# Nanobody substitutions at the surface of a Txe/YoeB toxin

The target is a Txe/YoeB family addiction module toxin from Porphyromonas.

Target sequence: MFQILFSQRAESDYDFITKNWSQASVRKVIKLLTEIEQDPRVGTGKPEQLKHYKDKEIWSRRIDKKNRLIYSIDNDEVLVILISMIGHYADK

Starting nanobody, numbered sequentially rather than by an antibody scheme: QLQLVESGGGLVQAGGSLRLSCTASGSVYGMGWFRQGPGKEREFVAVINVNNGRTYYVDSVKGRFTISRDNAKNTLYLQMNSLKSEDTAVYYCAALTPASRFRMYWGKGTRVTVSS

Predicted complex (target, then binder):
């Protein structure tokens, strides 16, 4: 089971989501986070590896048409850092 | 709700050491350290999973910093050795609780200043 932590951007996005999105959409985000904690490479939302760096991998899961959950998996398989949840990953 | 109280910050010369502490007021799922340098975004430093004891560090501190936990005191430590001026920051303790696994709680921070 992975430890999940939030980047500053992901914490801001999550706060916005919990306050402004439908309850059904919020439940979907929580489900994605629960799946990532158990196995960050398998689950719903079409998990897709975007990048592979020496010390981490960058992955994506679909939340809806407009929004993706972007996260990193550390090389030691201990930590997932949530990067963003609103919009698409544009930063390289 | 959950309270995190950091201590141990201070002024130290480059090459020196400091030990930070963070005491949690209740049960935690995971605990870690972040830091925010002058004019920078808050960045990850280290984490320990309280269930299995596994640790992870940002590359810039590997081999110099050690995260540990005293379960009896509900206290998280960060031993910082071979400090560099780049380590100057406000250090924040962060935790997740079993009841709010996907909401982070933060301490007020403790300032570390590394002089050349």
């Amino acid at each position: 089971m992975f430890q999940i932590l939030f980047s500053q951007r992901a914490e801001s996005d999550y706060d916005f989501i919990t306050k402004n999105w439908s309850q059904a959409s919020v439940r979907k985000v929580i489900k994605l986070l629960t799946e990532i904690e158990q196995d960050p490479r398998v689950g719903t939302g079409k998990p897709e590896q975007l990048k592979h760096y020496k010390d981490k991998e960058i992955w994506s899961r679909r939340i809806d048409k407009k929004n993706r959950l972007i996260y990193s998996i550390d090389n030691d398989e201990v930590l997932v850092i949530l990067i963003s949840m609103i919009g698409h990953y544009a930063d390289k | 709700q959950l309270q995190l109280v950091e201590s141990g910050g201070g002024l130290v010369q480059a090459g020196g050491s400091l030990r930070l502490s963070c005491t949690a007021s209740g049960s935690v799922y995971g605990m870690g350290w972040f830091r925010q340098g002058p004019g920078k975004e808050r960045e990850f430093v280290a984490v320990i999973n309280v269930n299995n004891g596994r640790t992870y560090y940002v590359d810039s501190v590997k081999g110099r910093f050690t995260i540990s936990r005293d379960n009896a005191k509900n206290t998280l430590y960060l031993q910082m050795n071979s400090l560099k001026s780049e380590d100057t920051a406000v250090y924040y303790c962060a935790a997740l609780t079993p009841a709010s696994r996907f909401r982070m709680y933060w301490g007020k921070g403790t300032r570390v200043t590394v002089s050349s």

All structures and effects are computed, not measured, with each outcome resting on a score of the predicted interface.

## The target's strands and the binder's flanking positions

Round 1 combines V47K and N52L in the binder. V47 rests on target L5 and L79, while N52 has no stable contact. Predicted binding is greatly reduced, and the starting design remains the running best. No reliable complex emerges. Burying a lysine against two leucines is a plausible cause, although the substitutions are not separated.

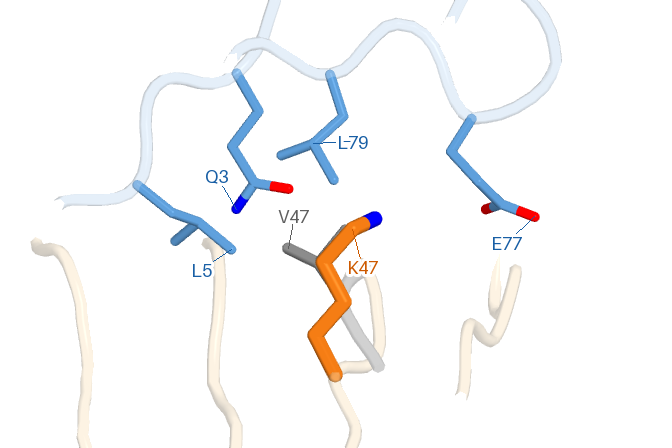
V47K near target L5 and L79, with the old side chain gray, the new one orange and target residues blue. Throughout, dashed lines are the polar contacts of just the one model drawn; some don't hold up in repeat predictions, and the text doesn't count them.

Round 2 makes Y56R, replacing a tyrosine that lies against target D74, D76, V78 and L79. The modelled interaction gets weaker, and the binder's placement becomes uncertain. Despite the nearby aspartates, this partly hydrophobic patch may suit a ring better than a positive charge.

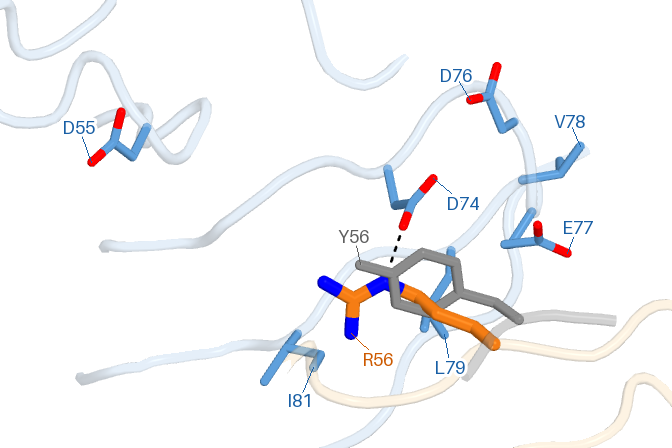
Y56R beside target D74, D76, V78 and L79.

Round 3 pairs G30A with M104F. G30 grazes target Q3, and M104 sits on target L5 and F6. The variant is inferior by the score and has no dependable pose. A rigid ring may fit less easily than methionine, but either substitution could be responsible.

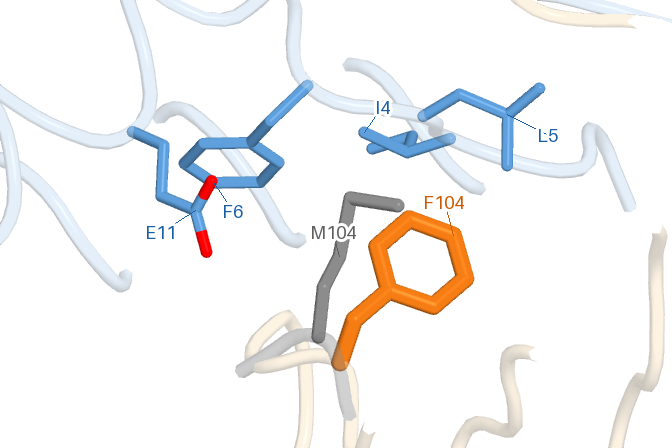
M104F near target L5 and F6.

Round 4 combines G30A, at the edge of target Q3, with S100D, where the serine has no consistent partner. Predicted binding is improved, and both substitutions enter the running best. Neither new side chain adds a contact, but binder R101 and F102 now pack against target E37, while binder V47 leaves target L79. A small loop adjustment could underlie the gain.

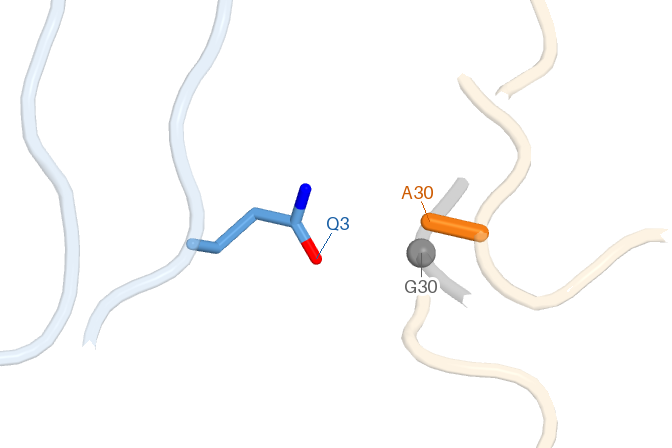
G30A beside target Q3.

Round 5 introduces A30H and Y56L. In the running best, A30 brushes target Q3 and Y56 rests on target L79. The pair is predicted to impair binding severely, and no trustworthy pose results. Crowding by histidine and loss of the aromatic ring are both possible reasons.

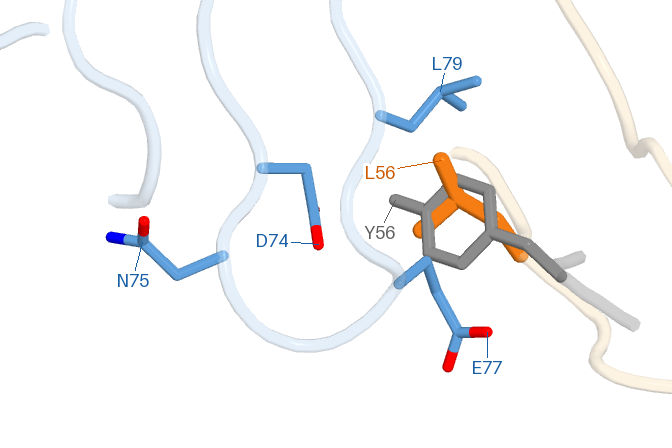
Y56L near target D74, E77 and L79.

## The target's helices and the neighboring strand

Round 6 makes Y56F and F102D. Y56 contacts target L79, and F102 lies among target F6, Y14, L33 and E37. The modelled interaction gets much weaker. The binder cannot be placed with confidence, perhaps because aspartate brings a negative charge into a largely hydrophobic site beside a glutamate. The lost tyrosine hydroxyl may also matter.

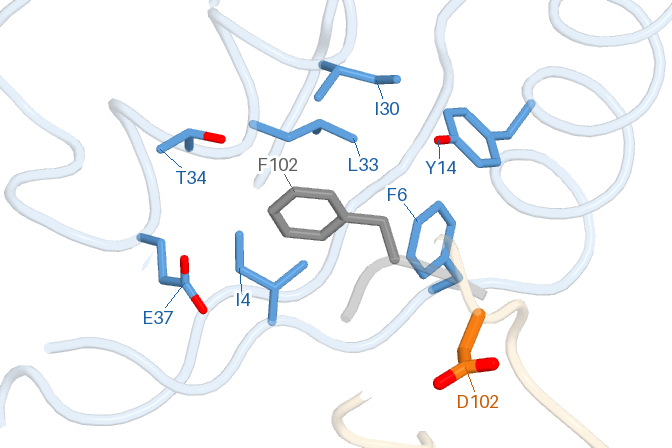
F102D, laid onto the earlier design's pose, among target F6, Y14, L33 and E37.

Round 7 tests T55K and L96I. T55 makes no lasting contact, and L96 only skims target Q3, I4 and L5. This variant is superior by the score and becomes the running best. Contacts at both positions stay as they were, while binder R42 gains a backbone hydrogen bond to target Q8. The local contacts do not explain the improvement.

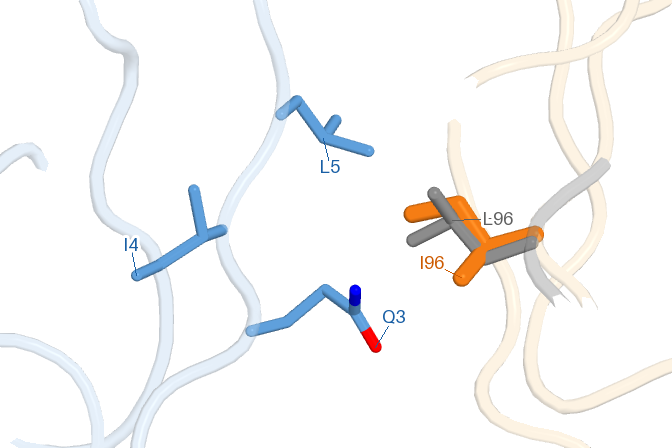
L96I alongside target Q3, I4 and L5.

Round 8 makes M104F alone, replacing the methionine on target L5 and F6. Predicted binding is reduced. Phenylalanine keeps both contacts, but binder F34 loses target L5, binder F44 loses target I81, and binder Y56 shifts from target V78 to Q3 and E77. The bulkier ring appears to unsettle packing across the strands.

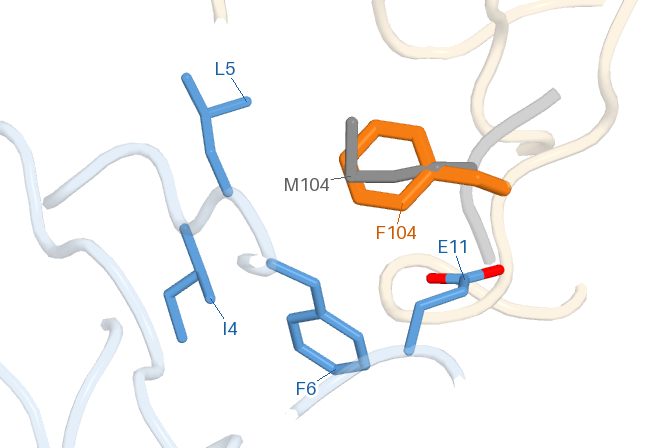
M104F with target I4, L5, F6 and E11.

Round 9 applies K55T and D100S, restoring starting residues at two positions without stable target contacts. The modelled interaction gets weaker, so K55 and D100 stay. The restored residues also lack steady partners. At least one of the charged residues therefore seems to help indirectly, in a way the contacts do not reveal.

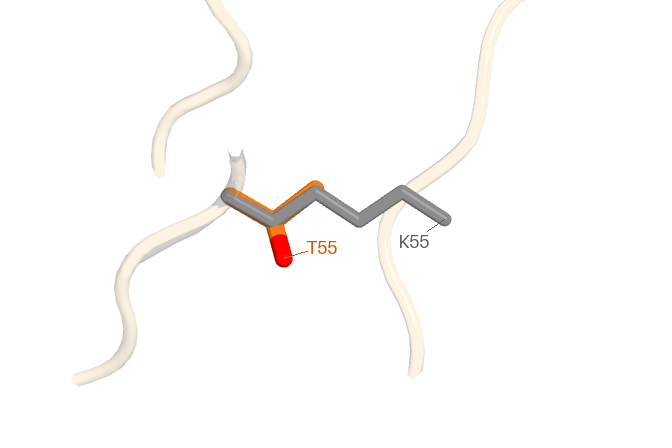
K55T, with no target residue close enough to be drawn.

Round 10 makes V50L at another position with no regular target contact. Predicted binding is essentially unchanged, and the substitution is not kept. Leucine finds no partner either, which probably explains the tolerance, although a few contacts shift elsewhere.

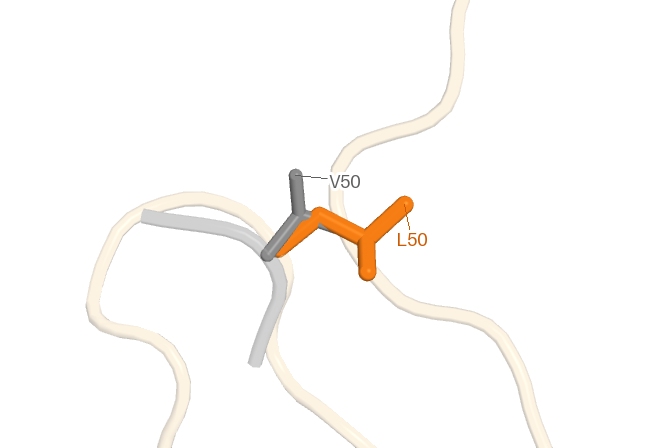
V50L, with no target residue within drawing range.

Round 11 combines F102W and M104F. F102 now touches target F6, I30, L33, T34 and E37, and M104 covers target L5 and F6. The pair is predicted to impair binding. Tryptophan adds target I4 and Y14 but loses T34, and phenylalanine adds target E11. The strand contacts rearrange as in round 8, so M104F may account for the decline, with no evident rescue by tryptophan.

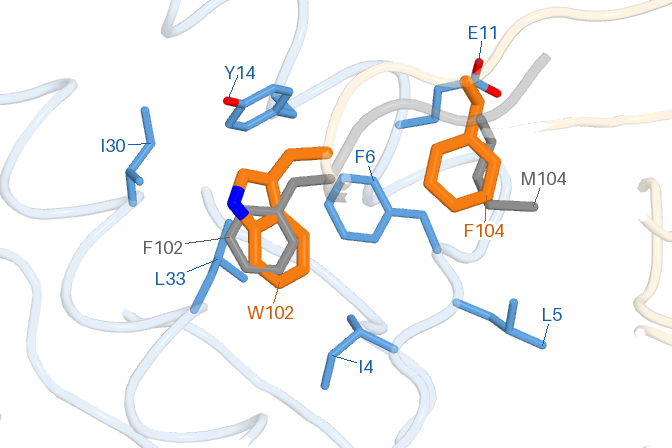
F102W and M104F against target L5, F6, E11, Y14 and L33.

Round 12 introduces V47I and R101N. V47 touches target L5, while R101 lies against target E37 and forms a salt bridge with it. The variant is far inferior by the score and yields no reliable pose. Short, neutral asparagine cannot preserve the ion pair, a likely cost, though crowding by isoleucine is not excluded.

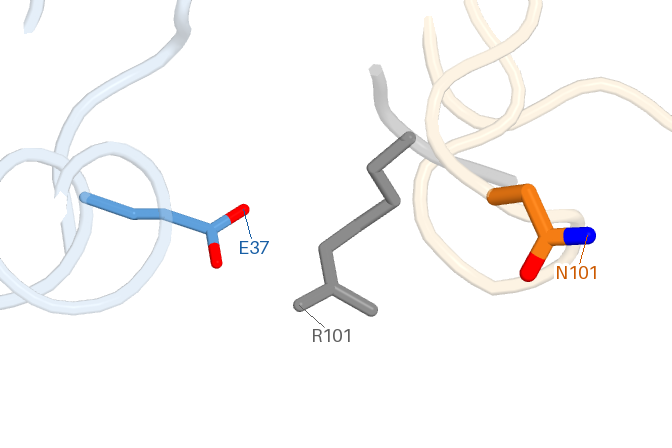
R101N, laid onto the earlier design's pose, beside target E37.

Round 13 pairs V50L, at a position without steady contacts, with M104R, over target L5 and F6. Predicted binding is sharply reduced. Arginine keeps target F6 and forms a salt bridge with E11 but leaves L5, and binder F34 and F44 lose hydrophobic contacts. Since V50L alone is neutral, M104R is the probable cause, its ion pair apparently failing to repay the lost packing.

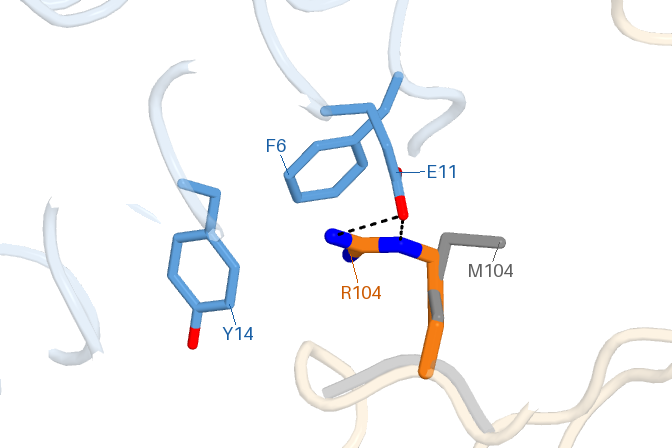
M104R near target F6, E11 and Y14, with the old binder laid onto the new pose.

Round 14 makes only F102T, replacing the ring held among target F6, I30, L33, T34 and E37. The modelled interaction gets far weaker, with no well-defined complex. Threonine is probably too small and polar to fill this pocket between the helices and the strand.

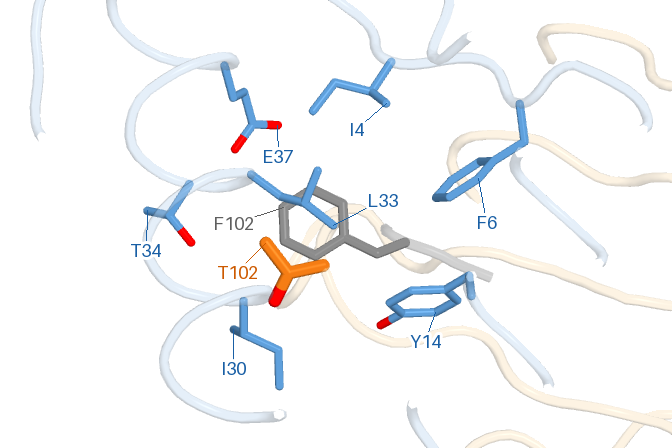
F102T among target F6, I30, L33, T34 and E37.

Round 15 tests Y56W with F102L. Y56 currently rests on target V78, and F102 occupies the same pocket. Together they are predicted to impair binding greatly. Tryptophan moves to target Q3 and L79, leucine reaches only target L33, and binder R101 packs less closely on target E37. Hydrophobicity alone may be insufficient at position 102, although Y56W could share the blame.

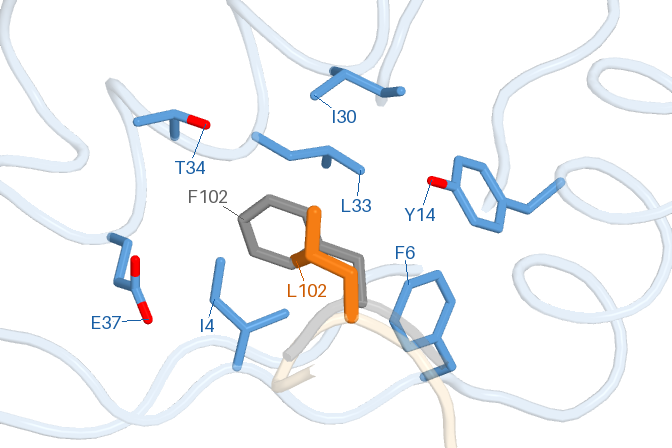
F102L among target F6, Y14, L33 and E37.

## The target's N-terminal strand and acidic loop

Round 16 makes Y29Q, where the tyrosine has only glancing contact with target M1 and Q3. The modelled interaction gets stronger, and the substitution joins the running best. Glutamine merely brushes target Q3, but binder A30, V47 and Y56 gain packing on target Q3, L79 and D74, respectively. Binder R42 loses its bond to target Q8, and binder F102 leaves target T34. Removing a bulky peripheral ring may let the binder settle onto the strands.

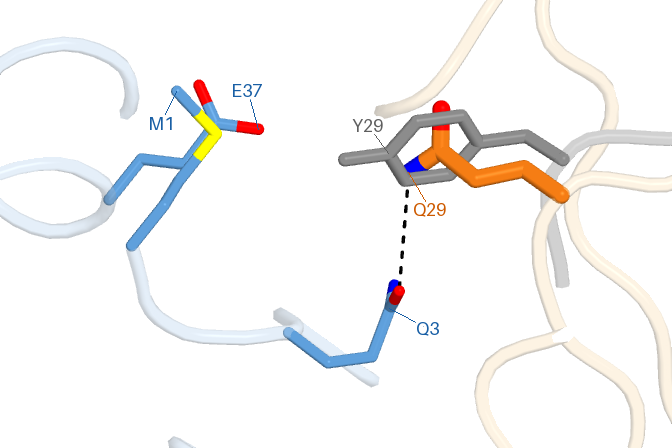
Y29Q near target M1, Q3 and E37.

Round 17 introduces M104N at the methionine lying on target L5 and F6. Predicted binding is much reduced. Asparagine contacts target F6 and hydrogen-bonds to its backbone but misses L5, while binder Y56 trades target D74 and D76 for N75. The polar bond seems a poor replacement for nonpolar coverage.

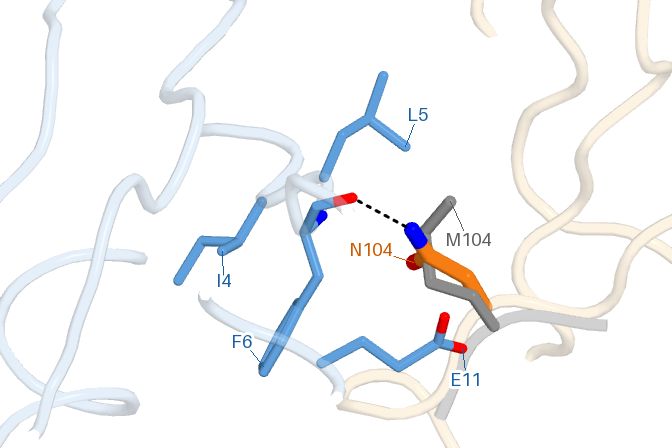
M104N beside target L5 and F6.

Round 18 combines Y56R and R101H. Y56 spans target D74, D76, V78 and L79, and R101 holds the salt bridge to target E37. By the score, the result is greatly inferior. The new arginine forms a salt bridge with target D74 and touches E77 and L79, while histidine meets target E37 through packing and a hydrogen bond. Y56R is already unfavorable alone in round 2, and losing the original ion pair may add to the cost.

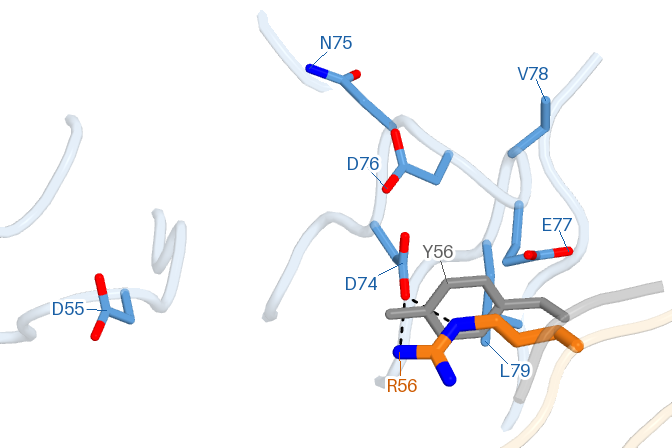
Y56R beside target D74, D76, E77 and L79.

Round 19 makes M104H, again at the contact with target L5 and F6. It is predicted to impair binding heavily. Histidine retains both contacts and hydrogen-bonds to the backbone of target F6, and binder R101 and R103 gain polar links to target T34 and D15, respectively. However, the packing gained in round 16 disappears. A rigid, polar ring probably fits here less well than flexible methionine.

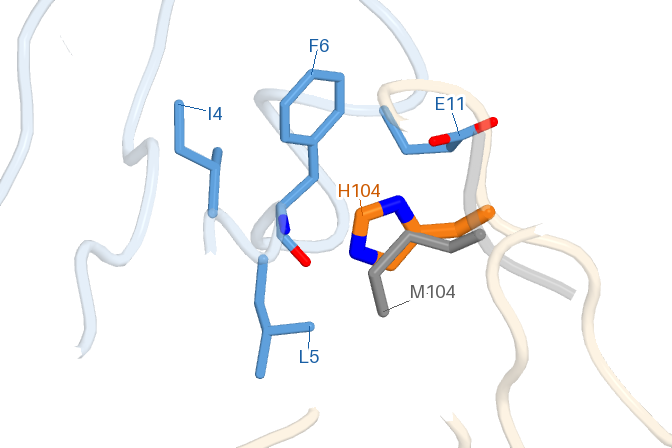
M104H with target I4, L5, F6 and E11.

## The whole interface

The overall best design comes from round 16 and carries Y29Q, G30A, T55K, L96I and S100D. Its interface is modelled with confidence, and its predicted binding is greatly improved over the start.

Final sequence: QLQLVESGGGLVQAGGSLRLSCTASGSVQAMGWFRQGPGKEREFVAVINVNNGRKYYVDSVKGRFTISRDNAKNTLYLQMNSLKSEDTAVYYCAAITPADRFRMYWGKGTRVTVSS

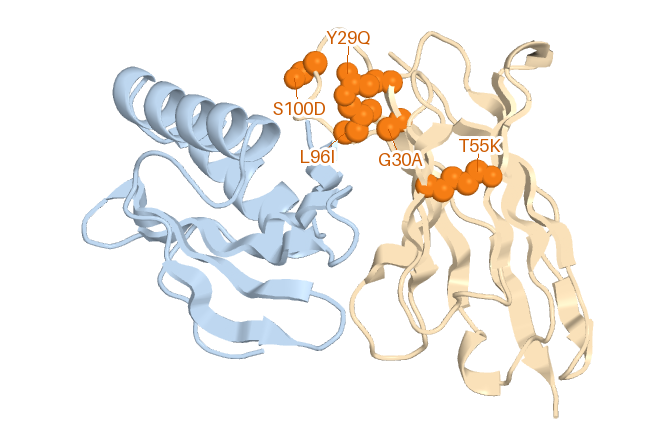
The final complex, with the target pale blue, the binder pale orange and side chains that differ from the start as orange spheres.

The predictions favor keeping the hydrophobic center intact. Binder F34, F44, V47, I96 and M104 gather around target L5, with F44 also reaching target L79 and I81. Position 104 appears to need a flexible, nonpolar side chain, since methionine outperforms phenylalanine, arginine, asparagine and histidine. Phenylalanine is favored at 102, among target F6, Y14 and L33, and tyrosine at 56, across target D74, D76, V78 and L79. Arginine at 101 supplies a salt bridge to target E37, although it is never varied alone. Binder W106 hydrogen-bonds to target E11 and binder K62 pairs with target D76, but neither is tested.

The predicted gains come from substitutions at the margins, of which only Y29Q is isolated. The predictions disfavor placing charge in the hydrophobic center, shrinking F102, and giving up packing in exchange for a new hydrogen bond or salt bridge.